# Varying a nanobody against a DUF2203 protein

The target is a bacterial DUF2203 domain-containing protein: MPEKFYSVEEANTLVPKLKPLLERIRATQEALARDKTVAAVREKASHNGGGLPARHLSELQRTVERDMRQLQEWGIVLRDPSIGLIDFLHQREGETVFLCWKLGESRVEWWHPVDTGIAGRQHL

The starting nanobody, numbered sequentially along its chain: QLQLQESGPGLVKPSETLSLTCTVSGGSIFLVIQSWSWIRQPPGKGLEWIGHILLLQPTLYNPSLKNRVTISVDTSKNQFSLKLSSVTAADTAVYYCARSRGTDGNYDSRGQGTLVTVSS

Backbone model:
Amino acid sequence: MPEKFYSVEEANTLVPKLKPLLERIRATQEALARDKTVAAVREKASHNGGGLPARHLSELQRTVERDMRQLQEWGIVLRDPSIGLIDFLHQREGETVFLCWKLGESRVEWWHPVDTGIAGRQHL
Amino acid sequence: QLQLQESGPGLVKPSETLSLTCTVSGGSIFLVIQSWSWIRQPPGKGLEWIGHILLLQPTLYNPSLKNRVTISVDTSKNQFSLKLSSVTAADTAVYYCARSRGTDGNYDSRGQGTLVTVSS
């Protein structure tokens, strides 16, 4: 897919849509990581006819897959689902960089070079 | 319990390709929101992240290695693999596969590691 570049303003217009999407991804990751019963049920219910937990697990997986495909369509990179950390492609002074945002931040205020992560981020 | 095990040759000649496979048991690589990582520890140094797979997202690589590294997945075998091309002595390290929930270097499961020596 062609790369989508964002201005700071464009990235910020998506934040209200990104919040619930990333919160859902994080919540599902947490649920799957904590529940040994969910992991065991998924293994045993791989043959059709599993109980309610297997059906619920399939619904969670489908929802997260849809959310991740939406991020792909927007050209947004999900770096860390556990904190909802994402990057947007951005042009800054003739160079390609990432704008970054994570859950808990009110708006997009940070950028970093493409060859670093969040540790190298600088305020806009 | 989730277990990860690295396999592959322990000795690789300079300029060749290092190839390792991680076999996952007691869990499923199919869970799209889990990150599956390769990391390494050169002698006397700290852990270095090589890259990770988060299904339905582009594979992410350490920028210093990105032109030489490929990570791939085989969900039917519950395995993921590392290929690192054009190796030099600087690539000698203990290589680990791991599962993480994020990018903070907190790996919630890790293999025992396999030493790969690059030597002529």
């Amino acid at each position: 897919m062609p790369e989508k570049f964002y201005s700071v303003e464009e990235a910020n217009t998506l934040v209200p849509k990104l919040k619930p999407l990333l919160e859902r991804i994080r919540a599902t990751q947490e649920a799957l990581a904590r529940d040994k019963t969910v992991a065991a049920v998924r293994e045993k219910a791989s043959h059709n006819g599993g109980g309610l937990p297997a059906r619920h697990l399939s619904e969670l997986q489908r929802t997260v897959e849809r959310d991740m495909r939406q991020l792909q369509e927007w050209g947004i990179v999900l770096r860390d689902p556990s904190i909802g950390l994402i990057d947007f492609l951005h042009q800054r002074e003739g160079e390609t960089v990432f704008l970054c945002w994570k859950l808990g931040e009110s708006r997009v205020e940070w950028w970093h070079p493409v060859d670093t992560g969040i540790a190298g981020r600088q305020h806009l | 319990q989730l277990q990860l095990q690295e396999s592959g040759p322990g000795l690789v000649k300079p300029s060749e390709t290092l190839s390792l496979t991680c076999t996952v048991s007691g869990g499923s690589i199919f869970l799209v929101i889990q990150s599956w990582s390769w990391i390494r520890q050169p002698p006397g140094k700290g852990l270095e992240w090589i890259g990770h797979i988060l299904l339905l997202q582009p594979t992410l690589y350490n920028p210093s290695l990105k032109n030489r590294v490929t990570i791939s997945v085989d969900t039917s075998k519950n395995q993921f693999s590392l290929k690192l091309s054009s190796v030099t002595a600087a690539d000698t390290a203990v290589y680990y596969c791991a599962r993480s929930r994020g990018t903070d270097g907190n790996y919630d499961s890790r293999g025992q590691g396999t030493l790969v020596t690059v030597s002529s």

Every structure and every effect on binding described here comes from a computational prediction, not from a measurement.

## 1. L54I and R101K

Binder Leu54, in CDR2, rests against target Met68, Leu78 and Pro81. Arg101, in CDR3, touches target Gln29 and hydrogen-bonds to it through the backbone. What do the conservative mutations L54I and R101K do?

Result: Predicted affinity falls, and the starting design remains the parent sequence. No reliable binding pose emerges. Isoleucine's branching may fit the hydrophobic patch less well, but either mutation could be responsible.

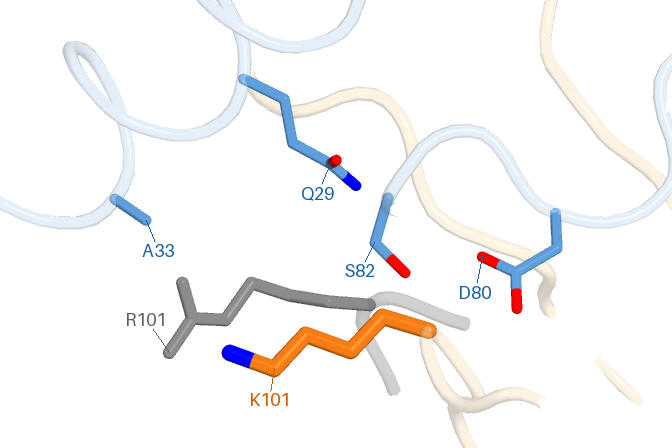
R101K, with the old side chain gray, the new one orange, and target Gln29, Ala33, Asp80 and Ser82 blue. These views use one predicted model apiece and draw its polar contacts as dashes; a bond that most other predictions lack is treated as absent in the text.

## 2. L60E

Binder Leu60, in CDR2, only grazes target Arg79. What happens when L60E places a negative charge near that positive side chain?

Result: Predicted affinity drops, so the parent sequence stays. The modelled pose is uncertain, leaving it unclear why the opposite charges bring no benefit here.

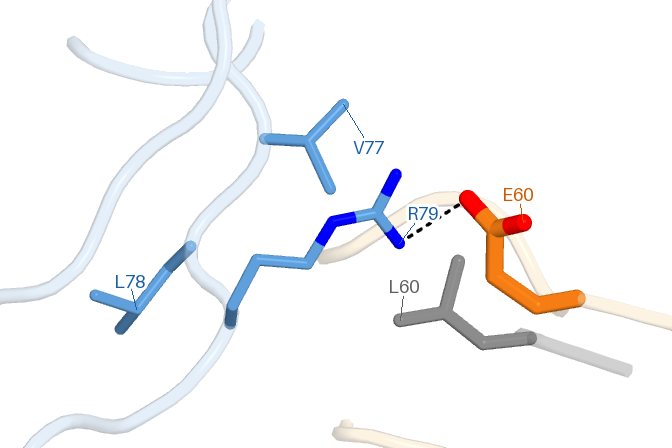
L60E beside target Val77, Leu78 and Arg79.

## 3. I33G

In CDR1, Ile33 nestles among target Thr28, Gln29, Leu32 and Val64, with a backbone hydrogen bond to Gln29. How does the binder respond when I33G removes the side chain?

Result: The variant is set aside as predicted affinity falls. Its placement is unresolved, but glycine probably leaves a gap against the target's helices and loosens the loop.

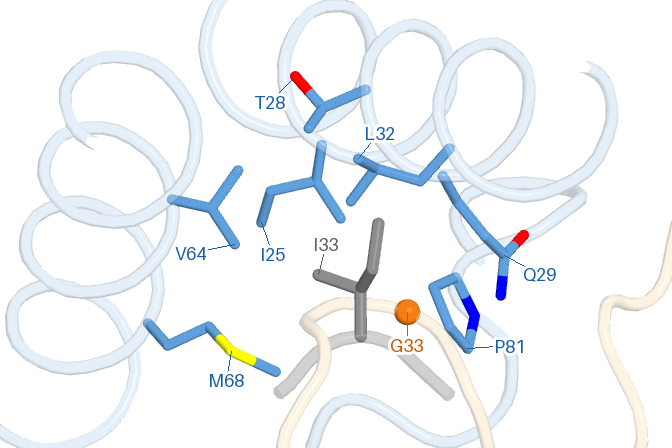
I33G laid onto the parent pose, with target Ile25, Thr28, Gln29, Leu32, Val64, Met68 and Pro81.

## 4. G102V

Gly102, in CDR3, lightly touches target Asp80 and Ser82. What comes of adding a branched, nonpolar side chain with G102V?

Result: Predicted affinity falls, and glycine stays. There is no dependable pose to inspect. Valine may crowd this polar spot or resist a backbone shape that glycine adopts easily.

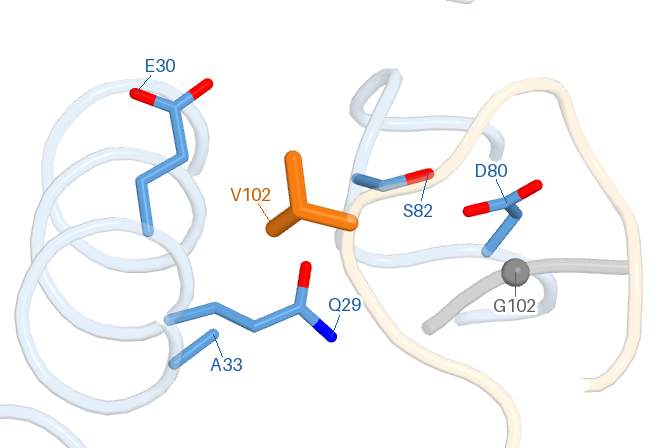
G102V overlaid on the parent pose, near target Gln29, Glu30, Ala33, Asp80 and Ser82.

## 5. G27L and G102K

Binder Gly27, in CDR1, has no steady contact with the target, while Gly102 skims target Asp80 and Ser82. How does G27L fare alongside G102K, which offers the aspartate a positive charge?

Result: The pair lowers predicted affinity and is dropped. The complex is too uncertain to show contacts, and losing the flexibility of either glycine could be the cause.

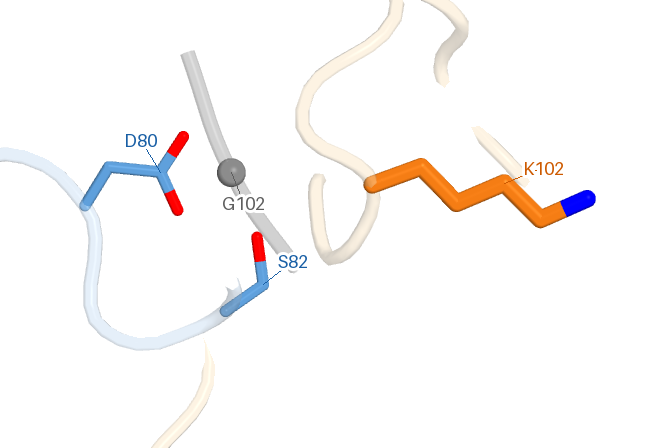
G102K laid onto the parent pose, with target Asp80 and Ser82.

## 6. F30S

Phe30, in CDR1, leans on target Arg42 and makes a backbone hydrogen bond to target Gln61. What follows when F30S trades the ring for a small polar group?

Result: Predicted affinity rises, and this variant becomes the parent sequence. Ser30 only brushes Gln61, but binder Leu60 now packs against target Arg79, and binder Thr103 against target Asp80. Removing the ring may let the other loops settle closer.

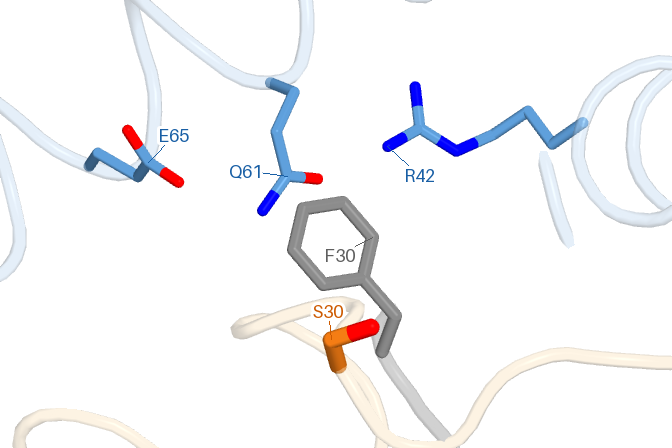
F30S with target Arg42, Gln61 and Glu65.

## 7. V32G

Binder Val32, in CDR1, lies against target Glu65. Does it matter if V32G takes that side chain away?

Result: Predicted affinity is about unchanged, and the parent sequence keeps valine. Gly32 makes a backbone hydrogen bond to target Gln61, while binder Leu56 loses its bond to target Gln72. The gains and losses may cancel.

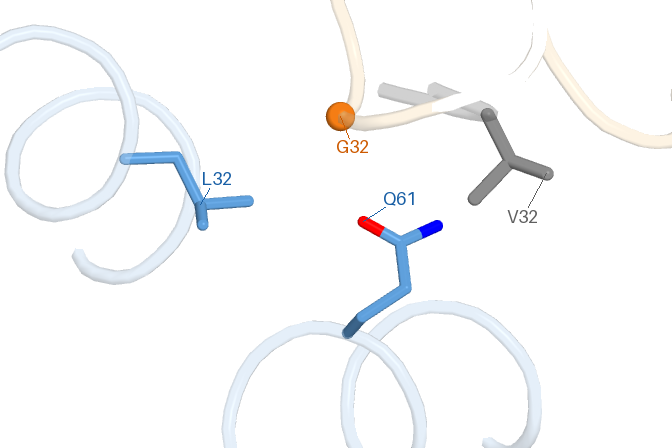
V32G, with the old binder laid onto the new pose, near target Leu32 and Gln61.

## 8. V32L and L56F

Binder Val32 meets target Glu65. Leu56, in CDR2, contacts target Glu65, Met68 and Arg69, with a backbone hydrogen bond to Gln72. What if V32L and L56F enlarge both side chains?

Result: Predicted affinity falls sharply, and neither mutation is kept. No trustworthy pose is found. Both positions face the same target helix, which may lack room for one or both larger groups.

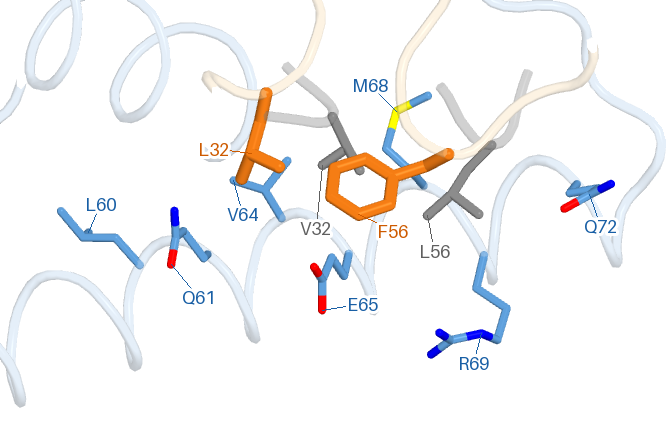
L56F and V32L with target residues including Gln61, Glu65, Met68, Arg69 and Gln72.

## 9. S100M and T103M

In CDR3, Ser100 just reaches target Gln29, while Thr103 sits against target Asp80 and hydrogen-bonds to it through both backbone and side chain. How do two methionines, S100M and T103M, compare?

Result: A large fall in predicted affinity leaves the parent sequence in place. The new contacts cannot be assigned. Methionine has no hydroxyl to offer Asp80, a plausible cost, though bulk at binder position 100 may also matter.

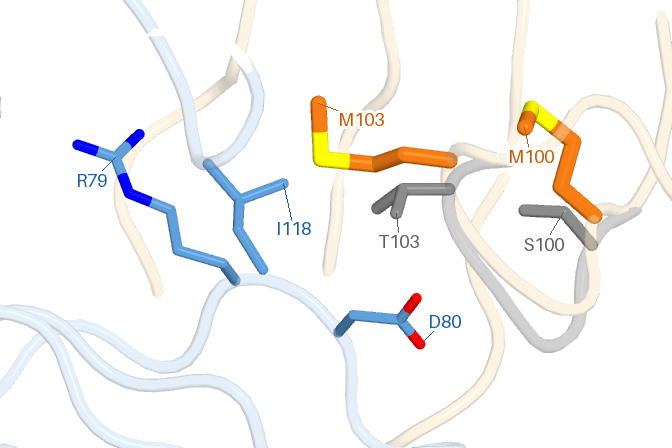
T103M and S100M with target Arg79, Asp80 and Ile118.

## 10. L31W and L56Q

Leu31, in CDR1, now touches target Arg42. Binder Leu56 lies along target Glu65, Met68 and Arg69, its backbone bonded to Gln72. What is the effect of a bulkier L31W with a more polar L56Q?

Result: Predicted affinity declines, and both leucines stay. The variant has no well-defined pose. Glutamine may be a poorer partner for nonpolar Met68, or tryptophan may be hard to accommodate.

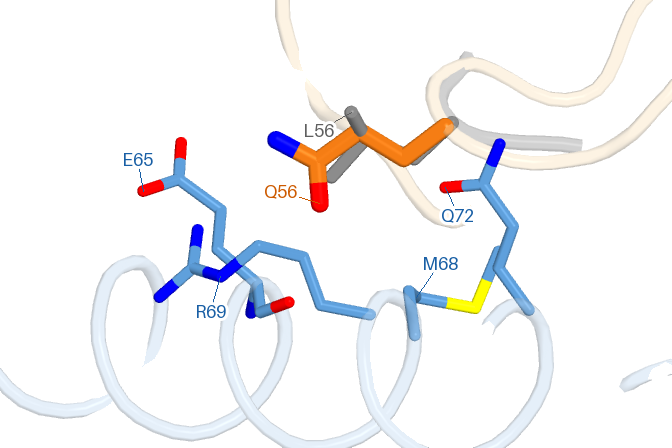
L56Q with target Glu65, Met68, Arg69 and Gln72.

## 11. R101E and T103I

Binder Arg101 rests on target Gln29 and makes backbone hydrogen bonds to Gln29 and Ser82. Binder Thr103 is doubly hydrogen-bonded to target Asp80. What happens when R101E reverses a charge and T103I keeps the branching without the hydroxyl?

Result: Predicted affinity falls steeply, so the pair is discarded. The pose is again unreliable. Both variants that replace Thr103 fare much worse, which hints that its hydroxyl matters, but each carries a second mutation.

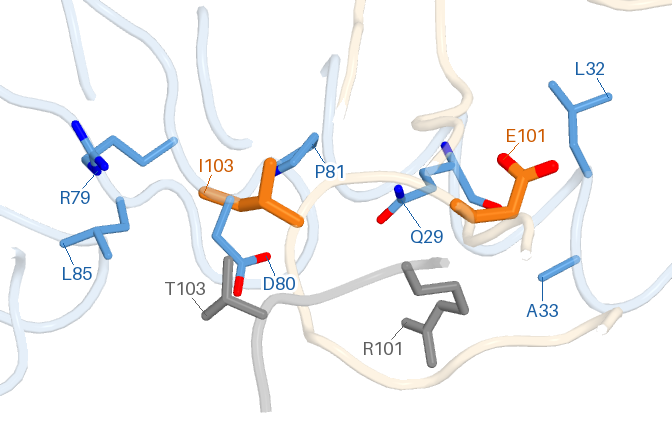
R101E and T103I overlaid on the parent pose, with target residues including Gln29, Ala33, Arg79 and Asp80.

## 12. Q34F

Binder Gln34, in CDR1, makes only glancing contact with target Leu32. Where does an aromatic ring, Q34F, take the design?

Result: Predicted affinity rises, and Q34F joins the parent sequence. Phe34 covers target Gln29, Leu32 and Ala33. Burying this largely nonpolar stretch of helix probably outweighs two lost contacts, binder Leu56 with target Glu65 and binder Pro63 with target Asp115.

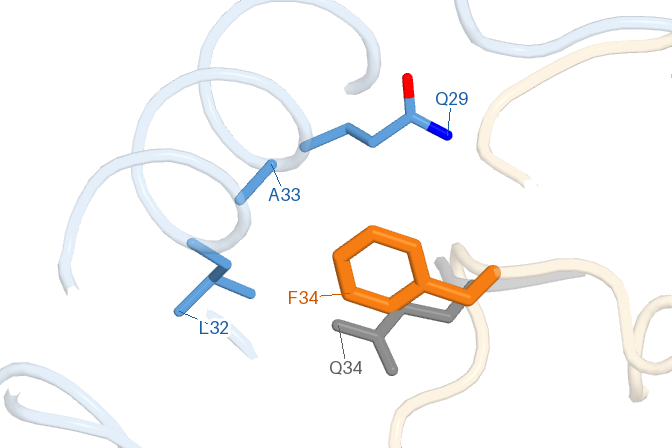
Q34F with target Gln29, Leu32 and Ala33.

## 13. S35L and L60E

Ser35, in CDR1, has no lasting contact with the target, and in this parent sequence binder Leu60 only grazes target Arg79. What does S35L do together with L60E?

Result: Predicted affinity rises sharply, and both mutations are carried forward. Leu35 packs against target Pro81, while Glu60 lies against Arg79 and forms a salt bridge with it. Since L60E alone lowers predicted affinity in variant 2, the gain may come from the leucine's hydrophobic contact, or glutamate may help only in this altered setting.

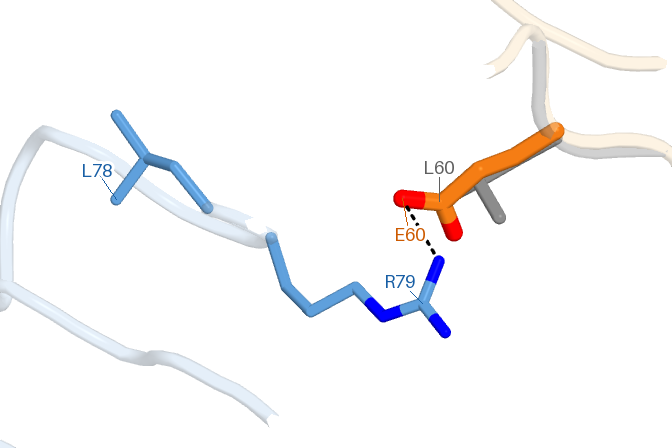
L60E with target Leu78 and Arg79.

## 14. E60D

Binder Glu60 holds that salt bridge with target Arg79. What if E60D keeps the charge but shortens the side chain by one carbon?

Result: Predicted affinity holds roughly steady, and glutamate stays. Asp60 scarcely reaches Arg79, and the salt bridge is gone. This suggests that the bridge is not the main source of the preceding gain, although S35L is not tested alone.

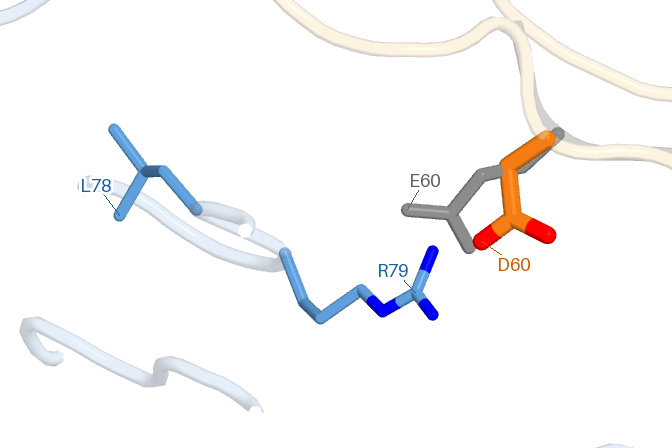
E60D with target Leu78 and Arg79.

## 15. G102R

Binder Gly102 still skims target Asp80 and Ser82. How does G102R, with its long, positively charged side chain, fare in this parent sequence?

Result: Predicted affinity falls, and glycine is retained. Arg102 touches the same two residues only faintly and forms no salt bridge. As with valine, and possibly lysine, the side chain may cost the loop its preferred shape while adding little.

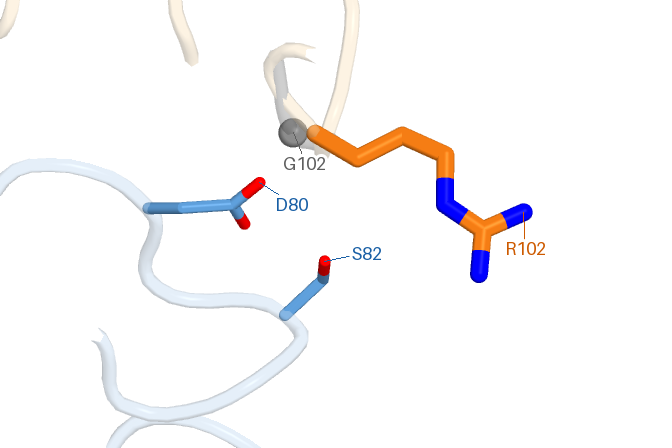
G102R with target Asp80 and Ser82.

## What this target wants from a binder

The best design is variant 13, carrying F30S, Q34F, S35L and L60E. Its predicted affinity is far above that of the start, and its interface is modelled with confidence.

Its sequence: QLQLQESGPGLVKPSETLSLTCTVSGGSISLVIFLWSWIRQPPGKGLEWIGHILLLQPTEYNPSLKNRVTISVDTSKNQFSLKLSSVTAADTAVYYCARSRGTDGNYDSRGQGTLVTVSS

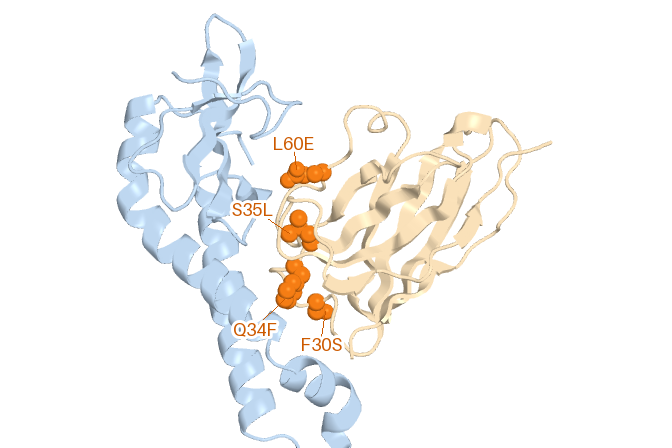
The whole final complex, with the target pale blue, the binder pale orange and the side chains that differ from the start as orange spheres.

The predictions favor a hydrophobic center. Binder Ile33 and Phe34 cover the target helix around Gln29 and Leu32, while leucines at binder positions 35, 54 and 56 share the patch formed by target Met68, Leu78 and Pro81.

Polar contacts surround it. Binder Thr103 offers a hydroxyl to target Asp80, binder Gln57 bonds to the backbone of target Leu78, and the backbones of binder Ile33 and Arg101 bond to target Gln29. Facing target Arg79, glutamate and aspartate serve about equally at binder position 60.

Elsewhere on the binder, the predictions favor small residues: serine over phenylalanine at 30, valine or glycine at 32, and glycine at 102. They argue against stripping the side chain from Ile33 or adding one to Gly102. More tentatively, because those mutations come in pairs, they also discourage making Leu56 aromatic or polar and replacing Thr103 with a nonpolar residue.